# Nanobody design against a clostridial SGNH/GDSL hydrolase

A binder at this site has to cover hydrophobic side chains on helices and a β-strand while also satisfying the strand's polar backbone and the charged residues nearby. The target is an SGNH/GDSL hydrolase family protein from an unclassified Clostridium, and the binder is a nanobody (VHH). All structures here, and every gain, loss or lack of change, are computational estimates rather than measurements.

Target sequence: MTVENKGCGGAFSYQINKYLDTLISSDDNLVFVLMGLNDRKRKNGMGELKANCECVVDQLIRKGKMVVLLTPTPSVHSNEYYPNRIYHTDEVVGILRDIADSKNFLLVDNYKYITEHLAKNQLVIDDVIYGEGCINDGLHPSDYVQKLIFQNLIETLQI

Starting nanobody: QVQLVESGGRLVQTGGSLRLSCAASGDVSRMIFMGWFRQAPGKEREFVAAIVVKLGFKYYADSVAGRFTISRDNAKNTVALQMNSLKPEDTAIYYCAALVKISPFFFELYWGQGTQVTVSS

Structure prediction before any mutation:
């Protein structure tokens, strides 16, 4: 089968291709990729996420970029169980982990890092996602969560 | 795109102090953090210090904590690294780095050209 890759498939293909075309080629740059939260509301969302993420990372490699995958932060209960969610954040995380493993990419696993940190402190994401430095929509991190994201990023890059 | 220019690297004696500076230019409105990495001969590049642009949180590698201080000029896109109590082990090329949000899906790490710091015995 001959496959002509004119862009990534699915509902996000032109948006993703638009951003890929604006990336500036430079030697050995690291590009961090975060995808998948919106795919939770699509009927074949996890299949589409897998295909689209693989397509995006392959295009980034062809542009000379080094790819790092990120998993999302945990979502608060109200966002996670909003009525149009067919899939949950942990399913997105599973897809991203599998892609990183299969392609031998570095993974900044924010979902694991933050979930484990919160559990050690007897907290859940709902306790900390709101507060200073966020827009309080249950998706965007507070100062507390942003600190954890950065700590995880630095620890991961120092491997 | 973001361009980073470091300055201030030079030869200093053990126990001495040195201040590095890094200026960012270009499309700086989407910077997430600015910071410093270093690379000693024959070693991989390692994290030194960073400051989160919006929130001001500061992070340090264990090897430099208490000796180095990162700061950012709020009116300018400049970060500085004040290095005190320098040791021969601090000898390296020091690189300014910036993480920039390119889009909802992509973040890119930009590097400066590096500035040499040499700490003599």
């Amino acid at each position: 089968m001959t496959v002509e890759n004119k862009g990534c498939g699915g509902a996000f293909s032109y948006q993703i291709n638009k951003y890929l075309d604006t990336l500036i080629s430079s030697d050995d740059n690291l590009v961090f990729v975060l995808m998948g939260l919106n795919d939770r509301k699509r009927k074949n969302g996890m299949g589409e996420l897998k295909a689209n993420c693989e397509c995006v990372v392959d295009q980034l490699i062809r542009k000379g970029k080094m790819v790092v995958l990120l998993t999302p932060t945990p979502s608060v209960h109200s966002n996670e169980y909003y009525p149009n969610r067919i899939y949950h954040t942990d399913e997105v995380v599973g897809i991203l982990r599998d892609i990183a493993d299969s392609k031998n990419f570095l993974l900044v696993d924010n979902y694991k890092y933050i979930t484990e940190h919160l559990a050690k402190n007897q907290l859940v994401i709902d306790d900390v996602i709101y507060g200073e430095g966020c827009i309080n929509d249950g998706l965007h991190p507070s100062d507390y969560v942003q600190k954890l994201i950065f700590q995880n990023l630095i620890e991961t890059l120092q491997i | 795109q973001v361009q980073l220019v470091e300055s201030g690297g030079r030869l200093v004696q053990t126990g001495g102090s040195l201040r590095l500076s890094c200026a960012a230019s270009g499309d700086v409105s989407r910077m997430i953090f600015m910071g410093w990495f270093r690379q000693a001969p024959g070693k991989e590049r390692e994290f030194v210090a960073a400051i989160v642009v919006k929130l001001g949180f500061k992070y340090y590698a264990d090897s430099v904590a208490g000796r180095f201080t990162i700061s950012r000029d709020n009116a300018k896109n400049t970060v500085a690294l004040q290095m005190n109590s320098l040791k021969p082990e601090d000898t390296a090329i020091y690189y300014c780095a910036a993480l920039v949000k390119i889009s909802p899906f992509f973040f890119e790490l930009y590097w400066g050209q590096g500035t040499q710091v040499t700490v003599s015995s």

Residues are numbered sequentially along each chain, not by an antibody scheme. In the starting model, CDR3 residues Phe105, Leu109 and, between them, Phe107 form backbone hydrogen bonds with target Leu34, Leu30 and Phe32, respectively. CDR1, CDR2 and framework Phe47 lie against the target helix that carries Phe150. Each step mutates the current lead, meaning the best design so far.

Step 1. F107L scores far above the starting design. Binder residue 107, in CDR3, keeps both its backbone hydrogen bond and its packing with target Phe32, but leucine touches target Leu34 where the ring reached Leu70. Binder Phe105 also gains a contact with target Phe12. A smaller, more flexible hydrophobic side chain may let the loop settle better along the strand in this background. The mutation is carried forward.

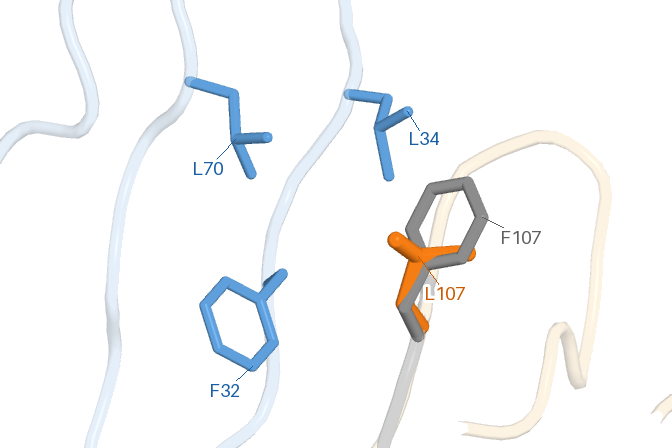
F107L beside target Phe32, Leu34 and Leu70, with the old side chain in gray, the new one in orange and target residues in blue. The close-ups each come from a single predicted structure, whose polar contacts are dashed; the text counts only contacts that most of the models share.

Step 2. L55G is predicted to impair binding severely. In CDR2, Leu55 rests against target Gln146, whereas glycine makes no lasting contact. Binder Phe57 also loses target Asp143, and binder Phe105 loses Phe12 and Gln15, although binder Leu109 gains Leu157. Glycine removes packing surface and probably loosens the loop as well. The current lead is unchanged.

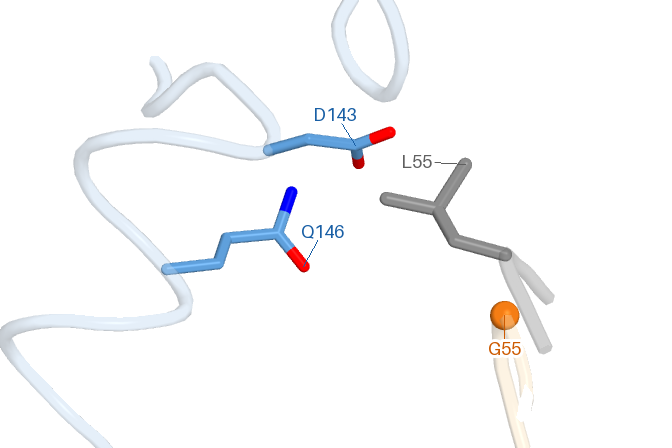
L55G with target Asp143 and Gln146.

Step 3. S103T/Y110Q gives a poorer predicted binder than the current lead and is dropped. Both mutations are in CDR3. Ser103 lies against target Tyr19, while threonine only grazes target Thr22. Likewise, Tyr110 leans on target Asn29, while glutamine just brushes that residue and Ile24. Packing thins at both positions, so the loss cannot be assigned to either alone.

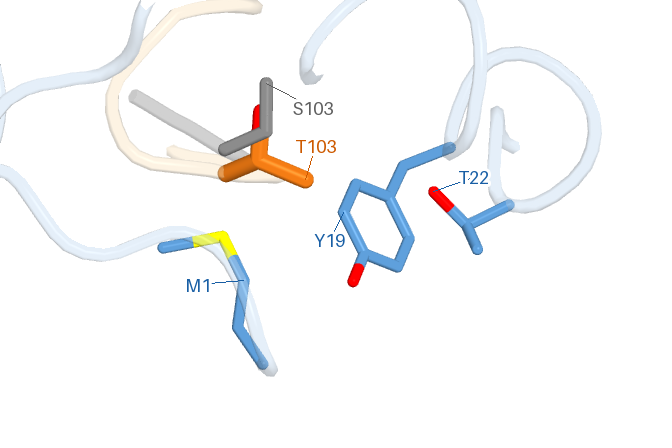
S103T with target Tyr19 and Thr22.

Step 4. S103L/F105Y is strongly disfavored by the calculation. Binder Leu103 still meets target Tyr19. Binder Tyr105 keeps the backbone bond to target Leu34, but leaves Phe12, Gln15 and Ile16 to pack against Leu34 and hydrogen-bond to Asn38. Next door, binder Phe106 trades target Tyr19 for Met35, and CDR2 loses contacts with Lys147 and Gln151. The added hydroxyl may draw the ring away from its hydrophobic seat, though the bulk at 103 could also be responsible. Neither mutation is kept.

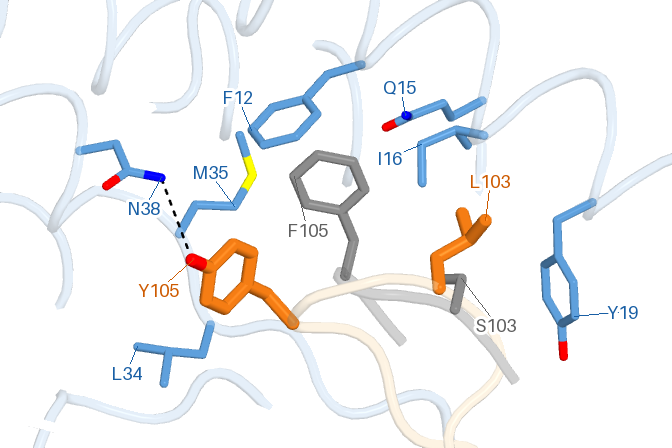
S103L/F105Y with target Phe12, Gln15, Ile16, Tyr19, Leu34 and Asn38.

Step 5. With Y59L, the design scores far below the current lead. The CDR2 tyrosine spans target Lys147, Phe150 and Gln151, while leucine reaches only Ile154. Contacts shift elsewhere too, with binder Phe57 losing target Asp143 and binder Phe105 losing Phe12 and Gln15. A broad aromatic ring seems to cover this helix face in a way that leucine cannot, and Tyr59 stays.

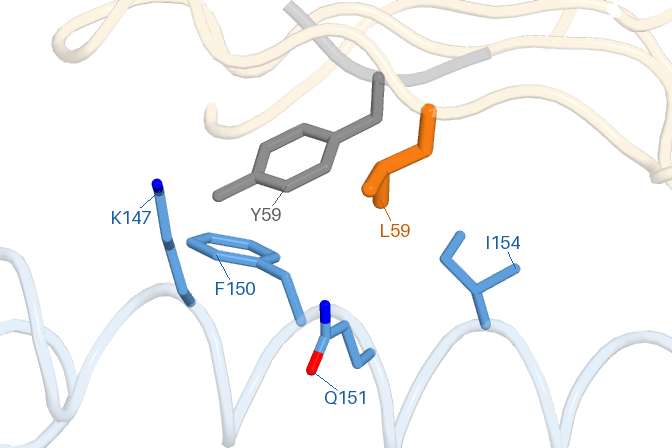
Y59L with target Lys147, Phe150, Gln151 and Ile154.

Step 6. F33L/Y110F is predicted to improve binding. In CDR1, Leu33 keeps the contact that phenylalanine made with target Phe150 and adds Ile154, which binder Tyr59 now reaches too. In CDR3, Phe110 only skims target Ser25 and Asn29, where tyrosine packed against Asn29. The new contacts suggest a closer fit around Ile154, but neither mutation is tested alone. Both join F107L in the current lead.

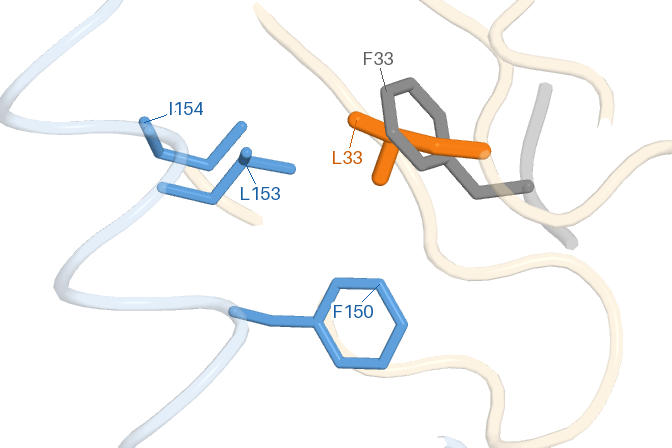
F33L with target Phe150, Leu153 and Ile154.

Step 7. L107V is predicted to be very harmful. Binder Leu107 packs against target Phe32 and Leu34 and hydrogen-bonds to the Phe32 backbone. With valine, the nanobody cannot be placed reliably, so there are no new contacts to explain the result. Valine is shorter than either leucine or phenylalanine and may lack the reach needed here. Leu107 is retained.

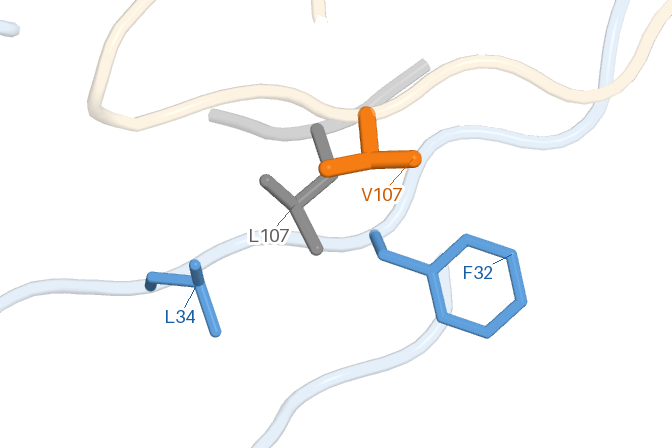
L107V with target Phe32 and Leu34.

Step 8. F106M scores about level with the current lead. Binder Phe106 sits among target Tyr19, Leu20, Val31, Val33 and Val56. Methionine keeps only Tyr19 and Val31, and binder Leu107 loses target Leu34. The thinner contacts do not explain the even outcome, though a flexible hydrophobic chain may fill the space adequately. With no gain, Phe106 stays.

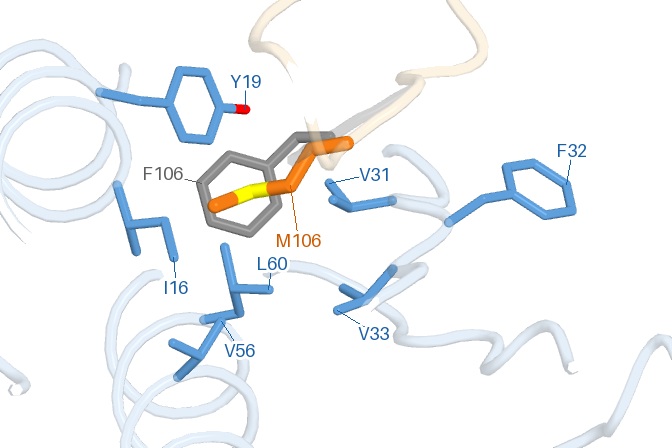
F106M with target Tyr19, Val31, Val33 and Val56.

Step 9. S103F makes a much poorer predicted binder and is discarded. Serine rests on target Tyr19, whereas the new ring meets target Ala11, Ile16 and Leu23. Meanwhile binder Phe106 loses Tyr19 and Val31, and binder Leu107 loses Leu34. The large side chain appears to win its own contacts by displacing the rest of CDR3, a reading consistent with the losses in steps 3 and 4, where this position also grows.

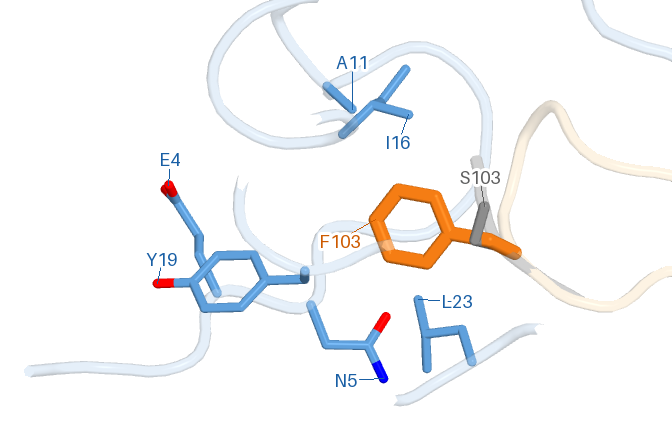
S103F with target Ala11, Ile16, Tyr19 and Leu23.

Step 10. F57N/L107F is predicted to be harmless, without being helpful. In CDR2, Asn57 touches target Lys147 as phenylalanine did. Binder Phe107 keeps the backbone bond and the packing with target Phe32 and Leu34 and adds Leu70, while binder Phe106 loses Val31. Undoing step 1 might be expected to cost more. This time the ring also reaches Leu34, so the new background may accommodate it, or Asn57 may offset a loss. The current lead stands.

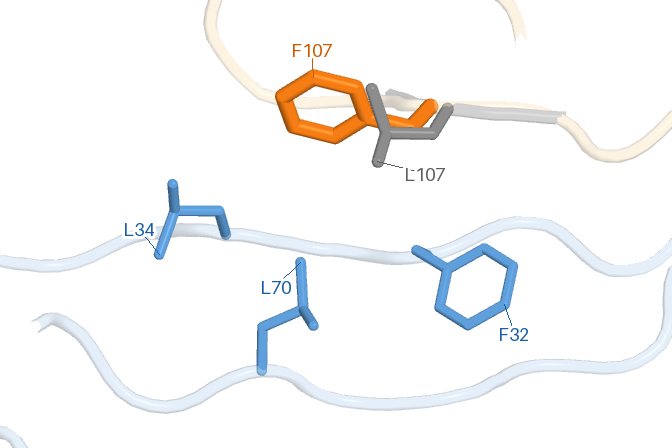
L107F with target Phe32, Leu34 and Leu70.

Step 11. I102V scores below the current lead. This CDR3 residue is marginal in both forms: isoleucine grazes target Leu23, and valine grazes Leu23 and Ile24. Its neighbors rearrange, however, with binder Ser103 and Phe105 gaining target Leu23 and binder Phe106 losing Tyr19. Isoleucine may matter more for supporting the loop than for touching the target, and it is kept.

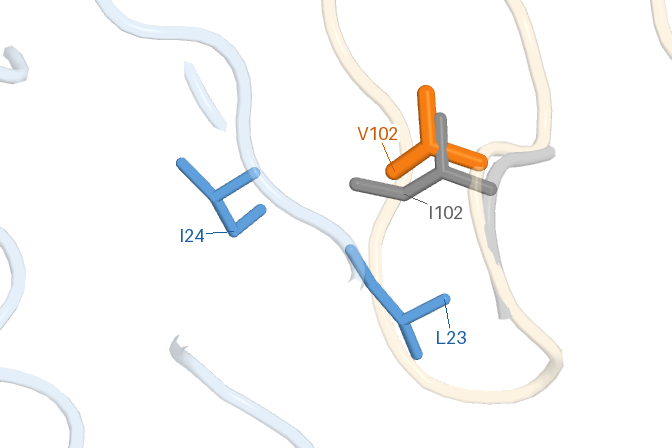
I102V with target Leu23 and Ile24.

Step 12. E108K is heavily disfavored by the calculation. In CDR3, Glu108 forms a salt bridge with target Lys65, hydrogen-bonds to Asn29 and packs against Asn29 and Val31. The lysine variant yields no trustworthy bound model. Reversing the charge would replace attraction to Lys65 with repulsion, which is a likely cause. Glu108 remains.

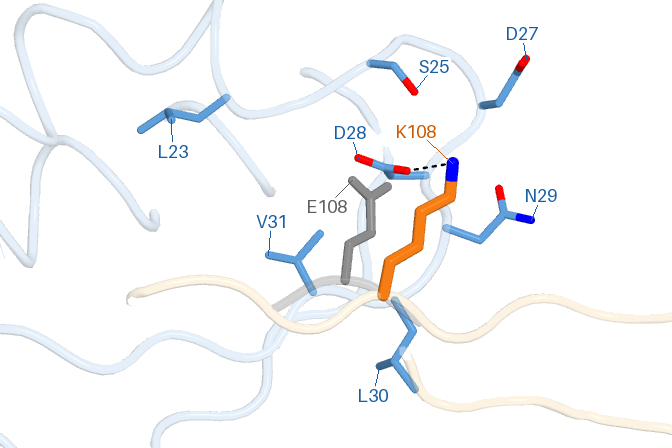
E108K with target Asp27, Asp28, Asn29 and Val31.

Step 13. V52A leaves predicted binding about the same. Both side chains at this CDR2 position touch target Phe150. With alanine, binder Ile32 also reaches Phe150, and binder Leu55 and Leu99 gain target Asp143 and Leu153, respectively, while binder Phe106 loses Val31. Surrounding residues may make up for the smaller side chain. The mutation is not carried forward.

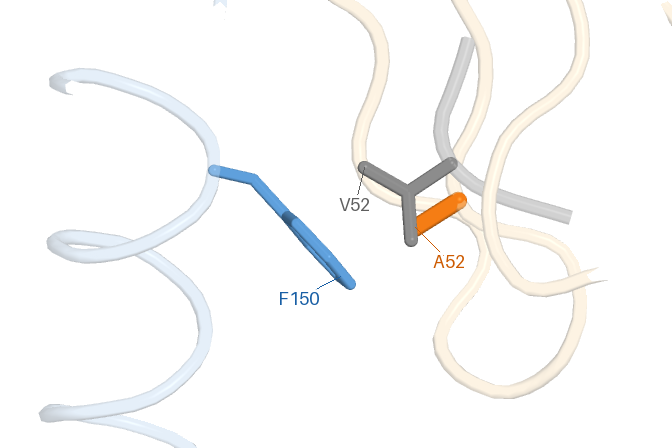
V52A with target Phe150.

Step 14. P104F/F110E is predicted to impair binding greatly. Binder Pro104 lies on target Tyr19, but phenylalanine goes to Gly9 instead. At binder position 110, light contact with target Ser25 and Asn29 gives way to a carboxylate close to Asp27. Binder Phe106 and Leu107 lose target Tyr19 and Leu34, respectively. Both the loss of proline's rigidity and repulsion between like charges are plausible causes, and this step cannot separate them. The current lead is unchanged.

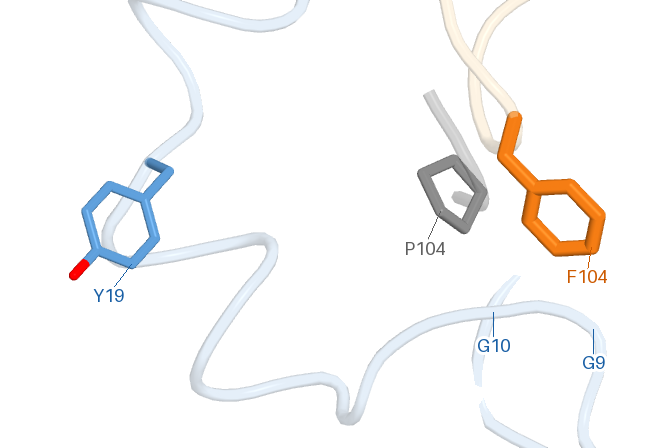
P104F with target Gly9, Gly10 and Tyr19.

Step 15. F105Y/E108A scores far below the current lead, and the nanobody shifts on the target. Binder Tyr105 keeps target Ile16 and the Leu34 backbone bond, but exchanges Phe12 and Tyr19 for Gly10 and Ala11, hydrogen-bonding to the Ala11 backbone. Binder Ala108 touches target Asp28, having lost the Lys65 salt bridge and the Asn29 hydrogen bond. Binder Phe106 and Leu107 again lose Tyr19 and Leu34. Either mutation could account for the drop, and neither is kept.

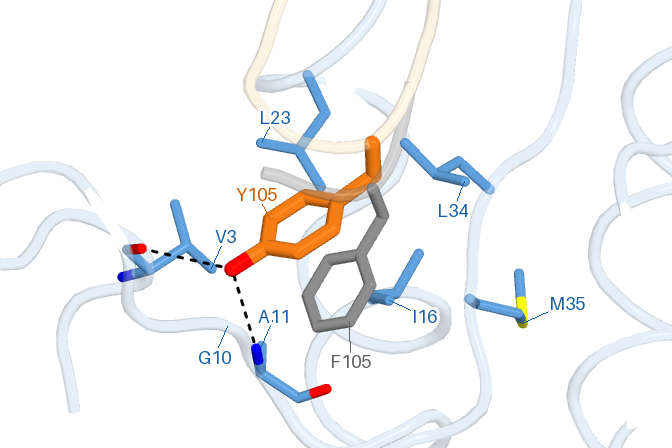
F105Y with target Gly10, Ala11, Ile16 and Leu34.

The best design overall comes from step 6 and carries F33L/F107L/Y110F. It scores far above the start, and its interface is predicted with moderate confidence.

Final nanobody: QVQLVESGGRLVQTGGSLRLSCAASGDVSRMILMGWFRQAPGKEREFVAAIVVKLGFKYYADSVAGRFTISRDNAKNTVALQMNSLKPEDTAIYYCAALVKISPFFLELFWGQGTQVTVSS

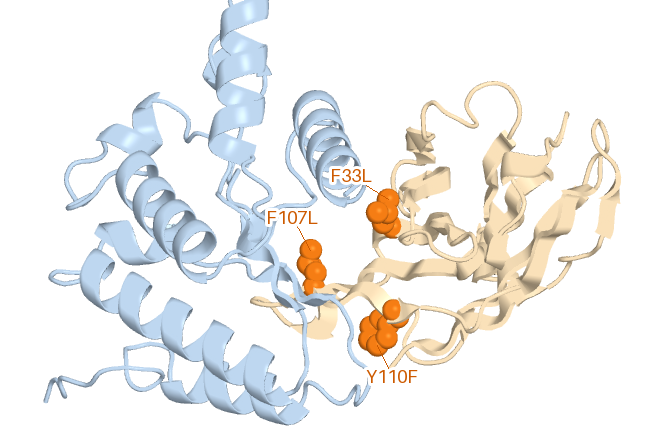
The final complex, with the target in pale blue, the binder in pale orange and the side chains changed by F33L/F107L/Y110F as orange spheres.

Against this target, the predictions favor a CDR3 that pairs its backbone with target Leu30, Phe32 and Leu34 and presents hydrophobic side chains at 105 to 107. Phenylalanine is preferred at binder position 105, although tyrosine appears only alongside other mutations. Position 106 accepts phenylalanine or methionine. Leucine is the best-supported choice at 107, with phenylalanine tolerated in one combination. Binder Glu108 supplies a negative charge for target Lys65, while Ile102, a small Ser103 and probably Pro104 help hold the loop against target Tyr19.

On the target's Phe150 helix, the calculation favors an aromatic Tyr59 and a hydrophobic Leu55 from the binder, along with Leu33, tested only together with Phe110. Binder position 52 tolerates alanine, and 57 may accept a polar residue. The predictions argue against bulk at 103, valine at 102 or 107, glycine at 55, leucine at 59, a positive charge at 108 and, less certainly, a negative charge near target Asp27.